The target is the preprotein translocase subunit SecB from Eubacteriales.

Target sequence: MIDLEKTMVREIKYVNKLGDNATINLESSIKYDSNYNKKEQQSLGKVFLKVGDEDGKKDFYLSIEFHGVFHVDEDLEADVVSNETYKLLYPHLQAYVSSVTALSGIPPLRLPSFQ

Starting binder sequence: DEEFEEEFEEEFSEEFDDDDYRFIVFAPKNPKYVRIQMYLKDKKTGNFRFIERQWKYKDDDDDSEEIYEELKEKAKKLMKKAKKKYKKKK

Predicted complex (target, then binder):
């Protein structure tokens, strides 16, 4: 059983200098790092999201370091914990990004599903 | 969640494996984007662990073969980068 206990946005950087009728092609990346402490039955997941203009310009940019703290009460291998915690954490990141961008006055940015 | 997976159809995909790494190059039909996913093979279990995904949205008008070649070249670059970054964790 793996339970998400807490989420935290450790860092967010957001810039939108686009004009009202601007269109851009976005490039995005996610890196995931999982630190599983089997002895303490705890895992810390760190998601690093970057979204920006395809050519790297500063007109539109979003960067988030997003953490999840998990309780792991099964005897699992570290790779299994890493993959499962990523799956559990990702929808929360999706919701956060959608909310932040919508509140900023643009159509919500919807991160793709993990498939 | 499973209901949403039924609408997720792939245009094409290809896997690239190395000794320790797996890369999936992927262009789903909806939403329209190109995606590269990288996994590291755990030596103890033989399972693959997700470590990185990159993606960008594309228009449907783009030539599918050009998208495929672009994805393939990106996968090769990520493979070289991964070998440098993770070889010391053995």

Every structure and binding outcome described here is a computational prediction, not a measurement.

What happens when the starting binder, our initial reference, takes F8->L + R35->V + F50->L + Q54->Y? The mutant is predicted to bind more weakly, and it docks differently. In the reference, F50 on binder strand 4 rests against target Y32 and Y86, while R35 on strand 3 hydrogen-bonds to the backbone of target Q115. V35 has no lasting contact, L50 makes a backbone hydrogen bond to target S28, and Y54 moves from target S29 to T23. No single mutation can be blamed.

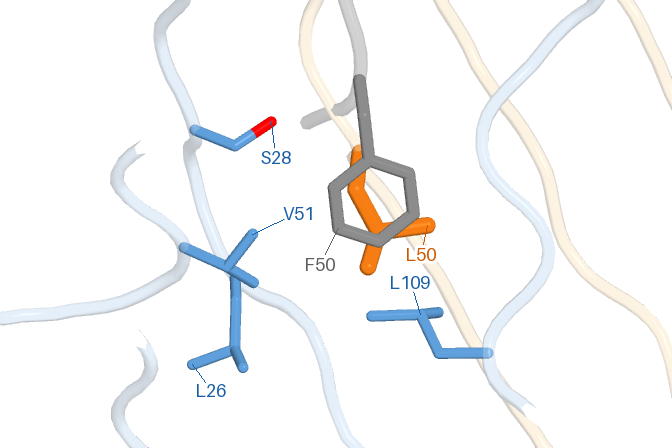
F50->L near target L26, S28, V51 and L109, with the old binder laid onto the new pose; old side chains are gray, new ones orange and target residues blue. Each close-up shows one of several predicted models, with close polar atoms joined by dashes; some don't hold up in repeat predictions, and the text doesn't count them.

How does the binder fare with F8->A + F26->Y + D42->L + E52->F? It is a poorer predicted binder, with no reliable placement on the target. D42->L removes a negative charge beside target D79, which might seem helpful. But E52->F also removes an acidic side chain from target K31, perhaps costing a favorable attraction.

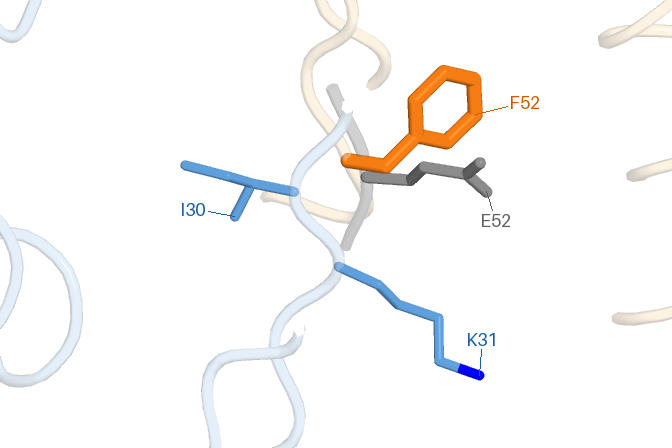
E52->F beside target I30 and K31.

What about R53->M alone, on strand 4? This is predicted to weaken binding greatly. Binder R53 pairs its backbone with target I30 and also hydrogen-bonds to target Y90 and the S113 backbone. Methionine is long and flexible but lacks arginine's charged, hydrogen-donating tip. No convincing pose emerges, suggesting that the tip helps anchor the strand.

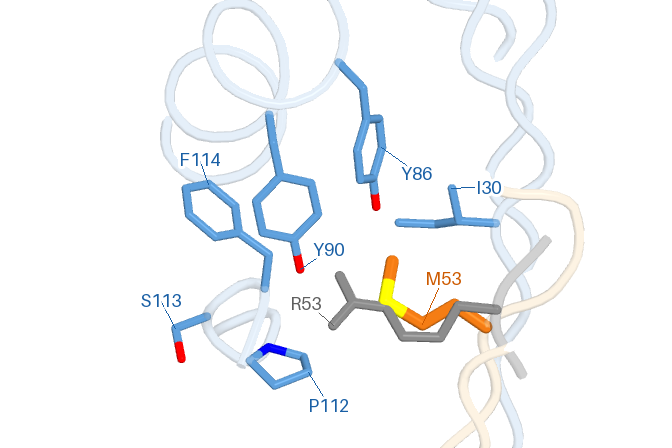
R53->M laid onto the earlier pose, near target I30, Y86, Y90 and S113.

What does L71->W do in the binder's helix 1? The mutant is predicted to bind far more tightly and becomes the reference. Leucine had no consistent contact with the target, whereas tryptophan lies against target E27, already the salt-bridge partner of binder K74. The larger ring probably bridges a gap that leucine could not. Elsewhere, binder D59 gains a hydrogen bond to target N25, and binder R35 stops packing against target Q115.

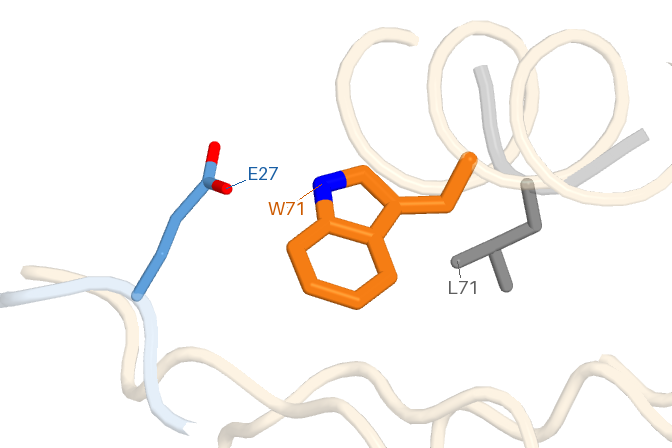
L71->W beside target E27.

With W71 in place, what comes of Y33->L + R35->V + I51->L + R53->M? The result is a much poorer predicted binder whose position is uncertain. The reference has Y33 against target P112, R35 bonded to the target Q115 backbone, and I51 paired with target Y32. Losing R53, costly by itself earlier, may be explanation enough.

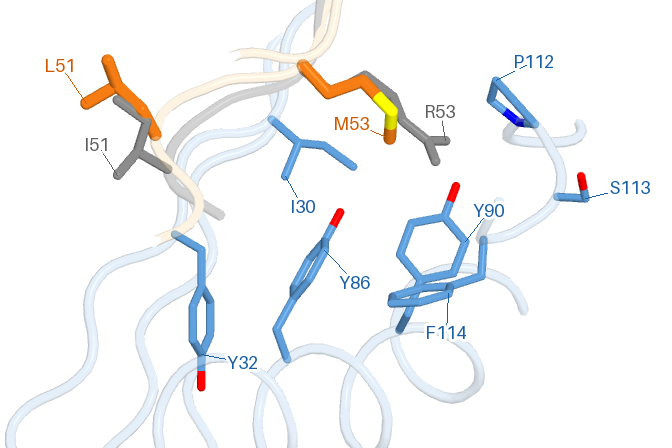
R53->M and I51->L laid onto the earlier pose, near target I30, Y32, Y86 and Y90.

How does R53->V compare with the reference? It is predicted to weaken binding sharply. The binder shifts, and V53 pairs with and leans on target I24 instead of pairing with I30. Valine generally suits a strand, but it cannot make arginine's bonds to target Y90 and the S113 and F114 backbone, which may be what fixes the strand's alignment.

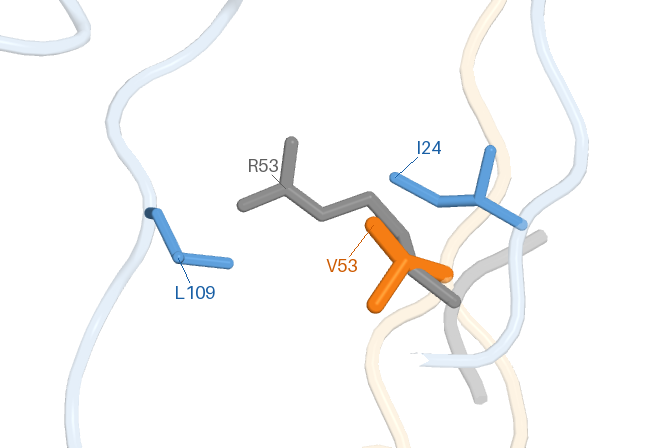
R53->V near target I24 and L109, with the old binder laid onto the new pose.

And S64->A, in helix 1? Predicted binding is essentially unchanged, so the reference stays. Neither side chain engages the target consistently. Binder Y33, R35 and R53 settle against target F114, while hydrogen bonds to the target Q115 and S113 backbone disappear, with no evident net benefit.

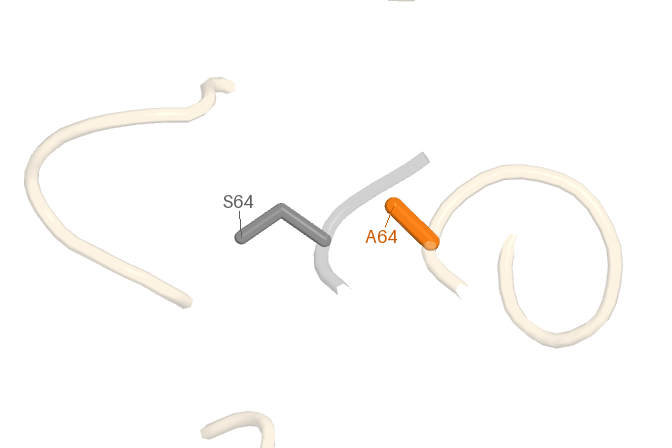
S64->A, with no target residue close enough to draw.

What follows from F50->Y + I51->Q + R53->E + K56->H, all on strand 4? The mutant is predicted to bind much more weakly, and no dependable pose is found. Glutamate reverses the charge at binder position 53 and cannot donate arginine's hydrogen bonds. Histidine also shortens the side chain lying against target E27 and largely removes its positive charge. Either could contribute.

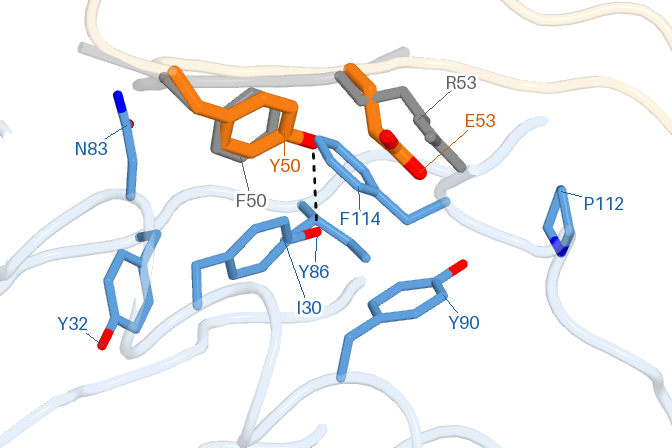
R53->E and F50->Y near target I30, Y32, Y86 and Y90.

Where does P28->F + Y33->I + Q54->W + K56->R lead? It gives a better predicted binder, and all four mutations carry forward in the new reference. Binder I33, W54 and R56 keep their predecessors' target partners, P112, S29 and E27 respectively, while F28 on strand 2 has no lasting contact. Tryptophan offers more surface, arginine stays positive beside a glutamate, and removing proline may regularize the strand, but their shares cannot be separated. Binder R53 now hydrogen-bonds to target Y86 and lies against F114, while bonds to the target S113 and Q115 backbone are lost.

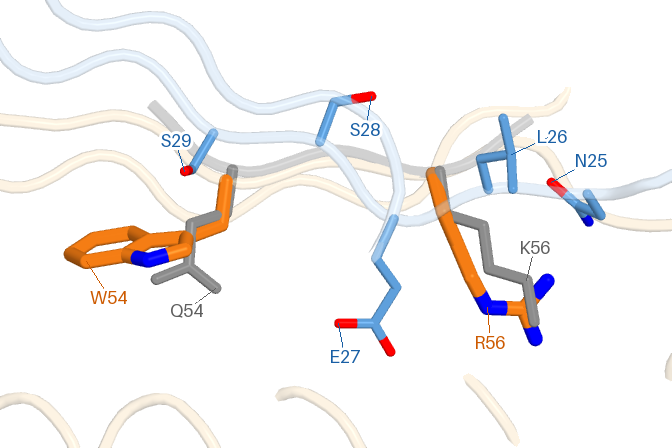
K56->R and Q54->W near target E27, S28 and S29.

What should we expect from F23->L + F50->L + I51->N + R53->M? Together they are predicted to weaken binding substantially. Strand 4 still pairs with target I30 and Y32, and binder position 23 stays out of the interface. However, L50 trades target Y32 for F114 as a packing partner, and M53 loses the hydrogen bond to target Y86. Backbone pairing appears insufficient, even with new contacts around target R110, L111 and S113.

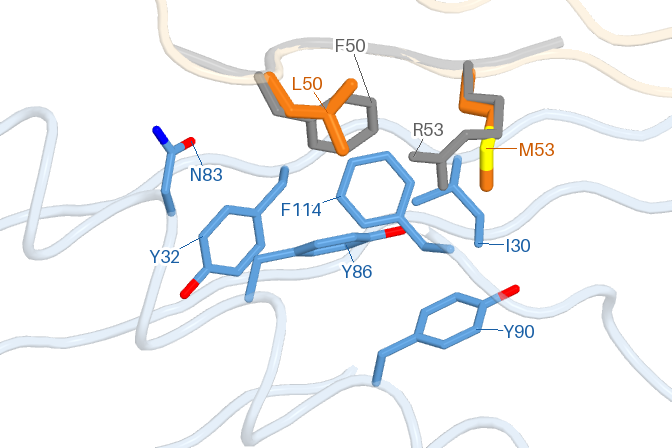
R53->M and F50->L near target I30, Y32, Y86 and F114.

What is the effect of N47->Q + F50->G + I51->D + K58->H? The mutant is a far poorer predicted binder and cannot be placed with confidence. Binder N47 had hydrogen-bonded to target D79, and glutamine changes its reach. Glycine removes the ring lying against target Y32 and Y86. Glycine and aspartate are also poor strand formers, so the pairing edge may suffer even though R53 remains.

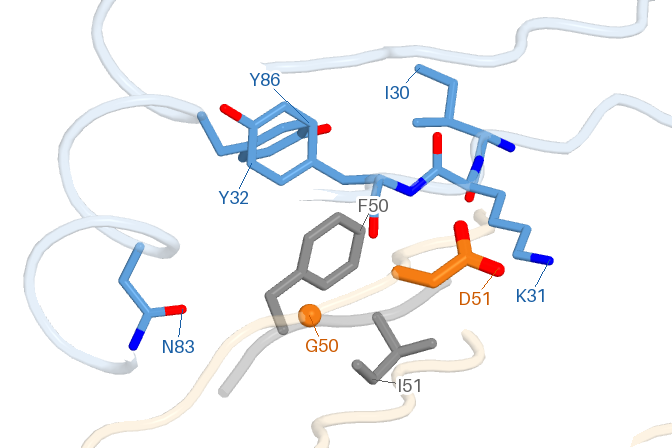
F50->G and I51->D laid onto the earlier pose, near target K31, Y32, N83 and Y86.

How about K58->T, in the loop after strand 4? It is predicted to bind about as well as the reference, which stays. Both lysine and threonine only graze target N25, so length and charge seem to matter little here. A new contact between binder F8 and target P112 brings no clear gain.

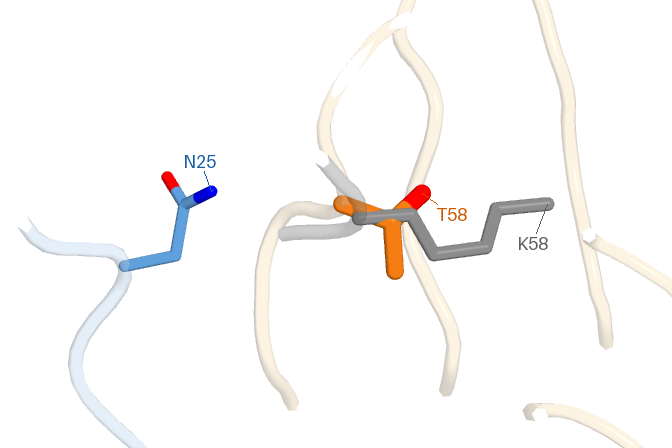
K58->T beside target N25.

What does N30->D + R53->V + W54->Y + K85->E bring? This mutant is predicted to bind far more weakly, with no trustworthy pose. K85->E in helix 1 replaces a positive charge near target K31 with a complementary one. Any benefit could be masked by losing binder R53's bond to target Y86, or by the smaller ring facing target S29.

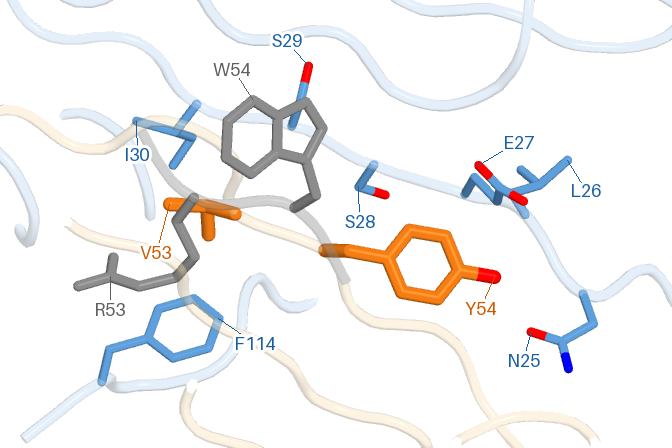
R53->V and W54->Y laid onto the earlier pose, near target S29, I30 and F114.

How does E7->L + R35->E + D42->N + F50->V turn out? It is predicted to weaken binding severely, leaving the docking unresolved. D42->N neutralizes the charge beside target D79, but R35->E puts an acid where arginine lay against target F114. Valine is also much smaller than the phenylalanine that spanned target Y32 and Y86. Lost packing is a plausible cause, though it is not isolated.

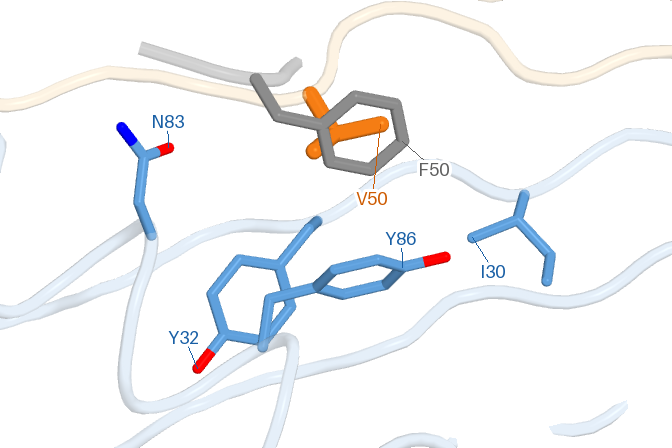
F50->V laid onto the earlier pose, near target Y32, N83 and Y86.

What happens with F8->A + I51->V + R53->Y + K58->G? The mutant is a poorer predicted binder. Binder V51 and Y53 preserve the backbone pairing, but Y53 lies against target I30 and lacks arginine's contacts with Y86 and F114. Binder I33 leaves target P112, and A8 loses a glancing contact with the same loop. Gains by binder R35, F50 and W55 apparently do not compensate.

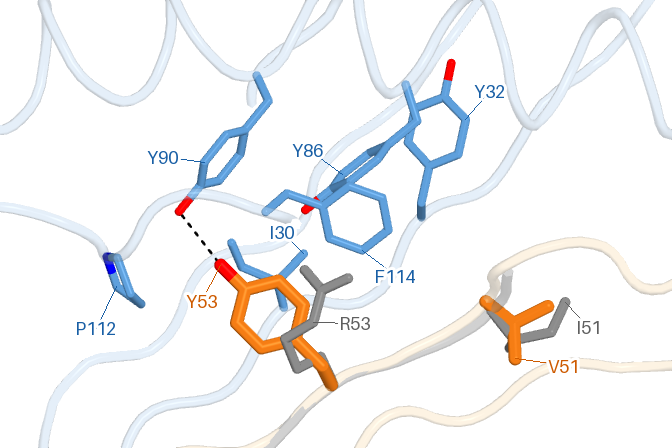
R53->Y and I51->V near target I30, Y32, Y86 and F114.

And what does R53->V do alone in the present reference? It is predicted to bind much more weakly, without a credible pose. Valine cannot hydrogen-bond to target Y86 and has little reach toward F114. The larger binder residues W54 and R56 do not appear to make arginine dispensable.

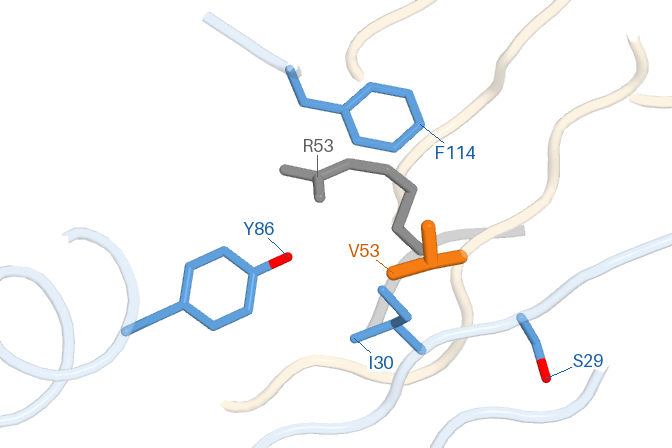
R53->V laid onto the earlier pose, near target S29, I30, Y86 and F114.

The best design therefore carries L71->W + P28->F + Y33->I + Q54->W + K56->R. It is predicted to bind far more tightly than the starting binder, with a confidently modelled interface.

Final binder sequence: DEEFEEEFEEEFSEEFDDDDYRFIVFAFKNPKIVRIQMYLKDKKTGNFRFIERWWRYKDDDDDSEEIYEEWKEKAKKLMKKAKKKYKKKK

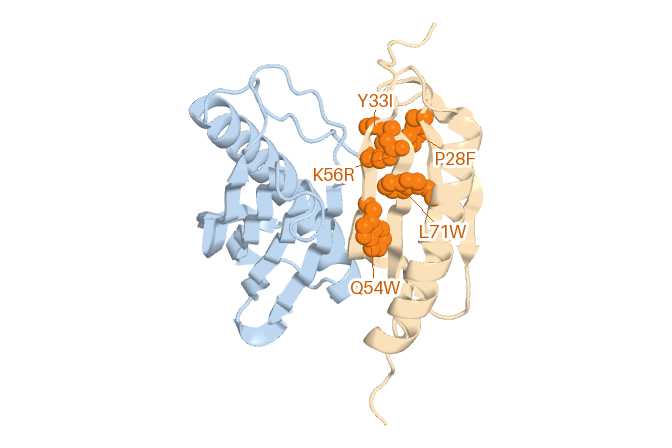
The final complex, with the target pale blue, the binder pale orange and side chains that differ from the start as orange spheres.

So what does this target want? The predictions favor a binder strand that pairs through I51, R53 and W55 with target Y32, I30 and S28. Binder position 53 calls for arginine, long enough to reach the target's aromatic residues and able to hydrogen-bond there. Tryptophan at binder position 71, against target E27, gives the clearest gain, with positively charged R56 and K74 beside the same glutamate.

The favored design also holds binder F50 against target Y32 and Y86, though F50 is never changed alone. Tryptophans at binder positions 54 and 55 cover target S29, and W55, I33 and R35 meet the target's P112 to F114 loop. Farther along, binder K44 forms a salt bridge with target E77, and polar T45 and N47 hydrogen-bond to target D79.

The predictions argue against replacing binder R53 and, less directly, against shrinking F50 or putting poor strand formers along the pairing edge. The substitutions tried alone at binder positions 58 and 64 make little difference. Whether relieving the like-charge pairs at binder D42 and K85 would help remains open, since those mutations only ever come with others.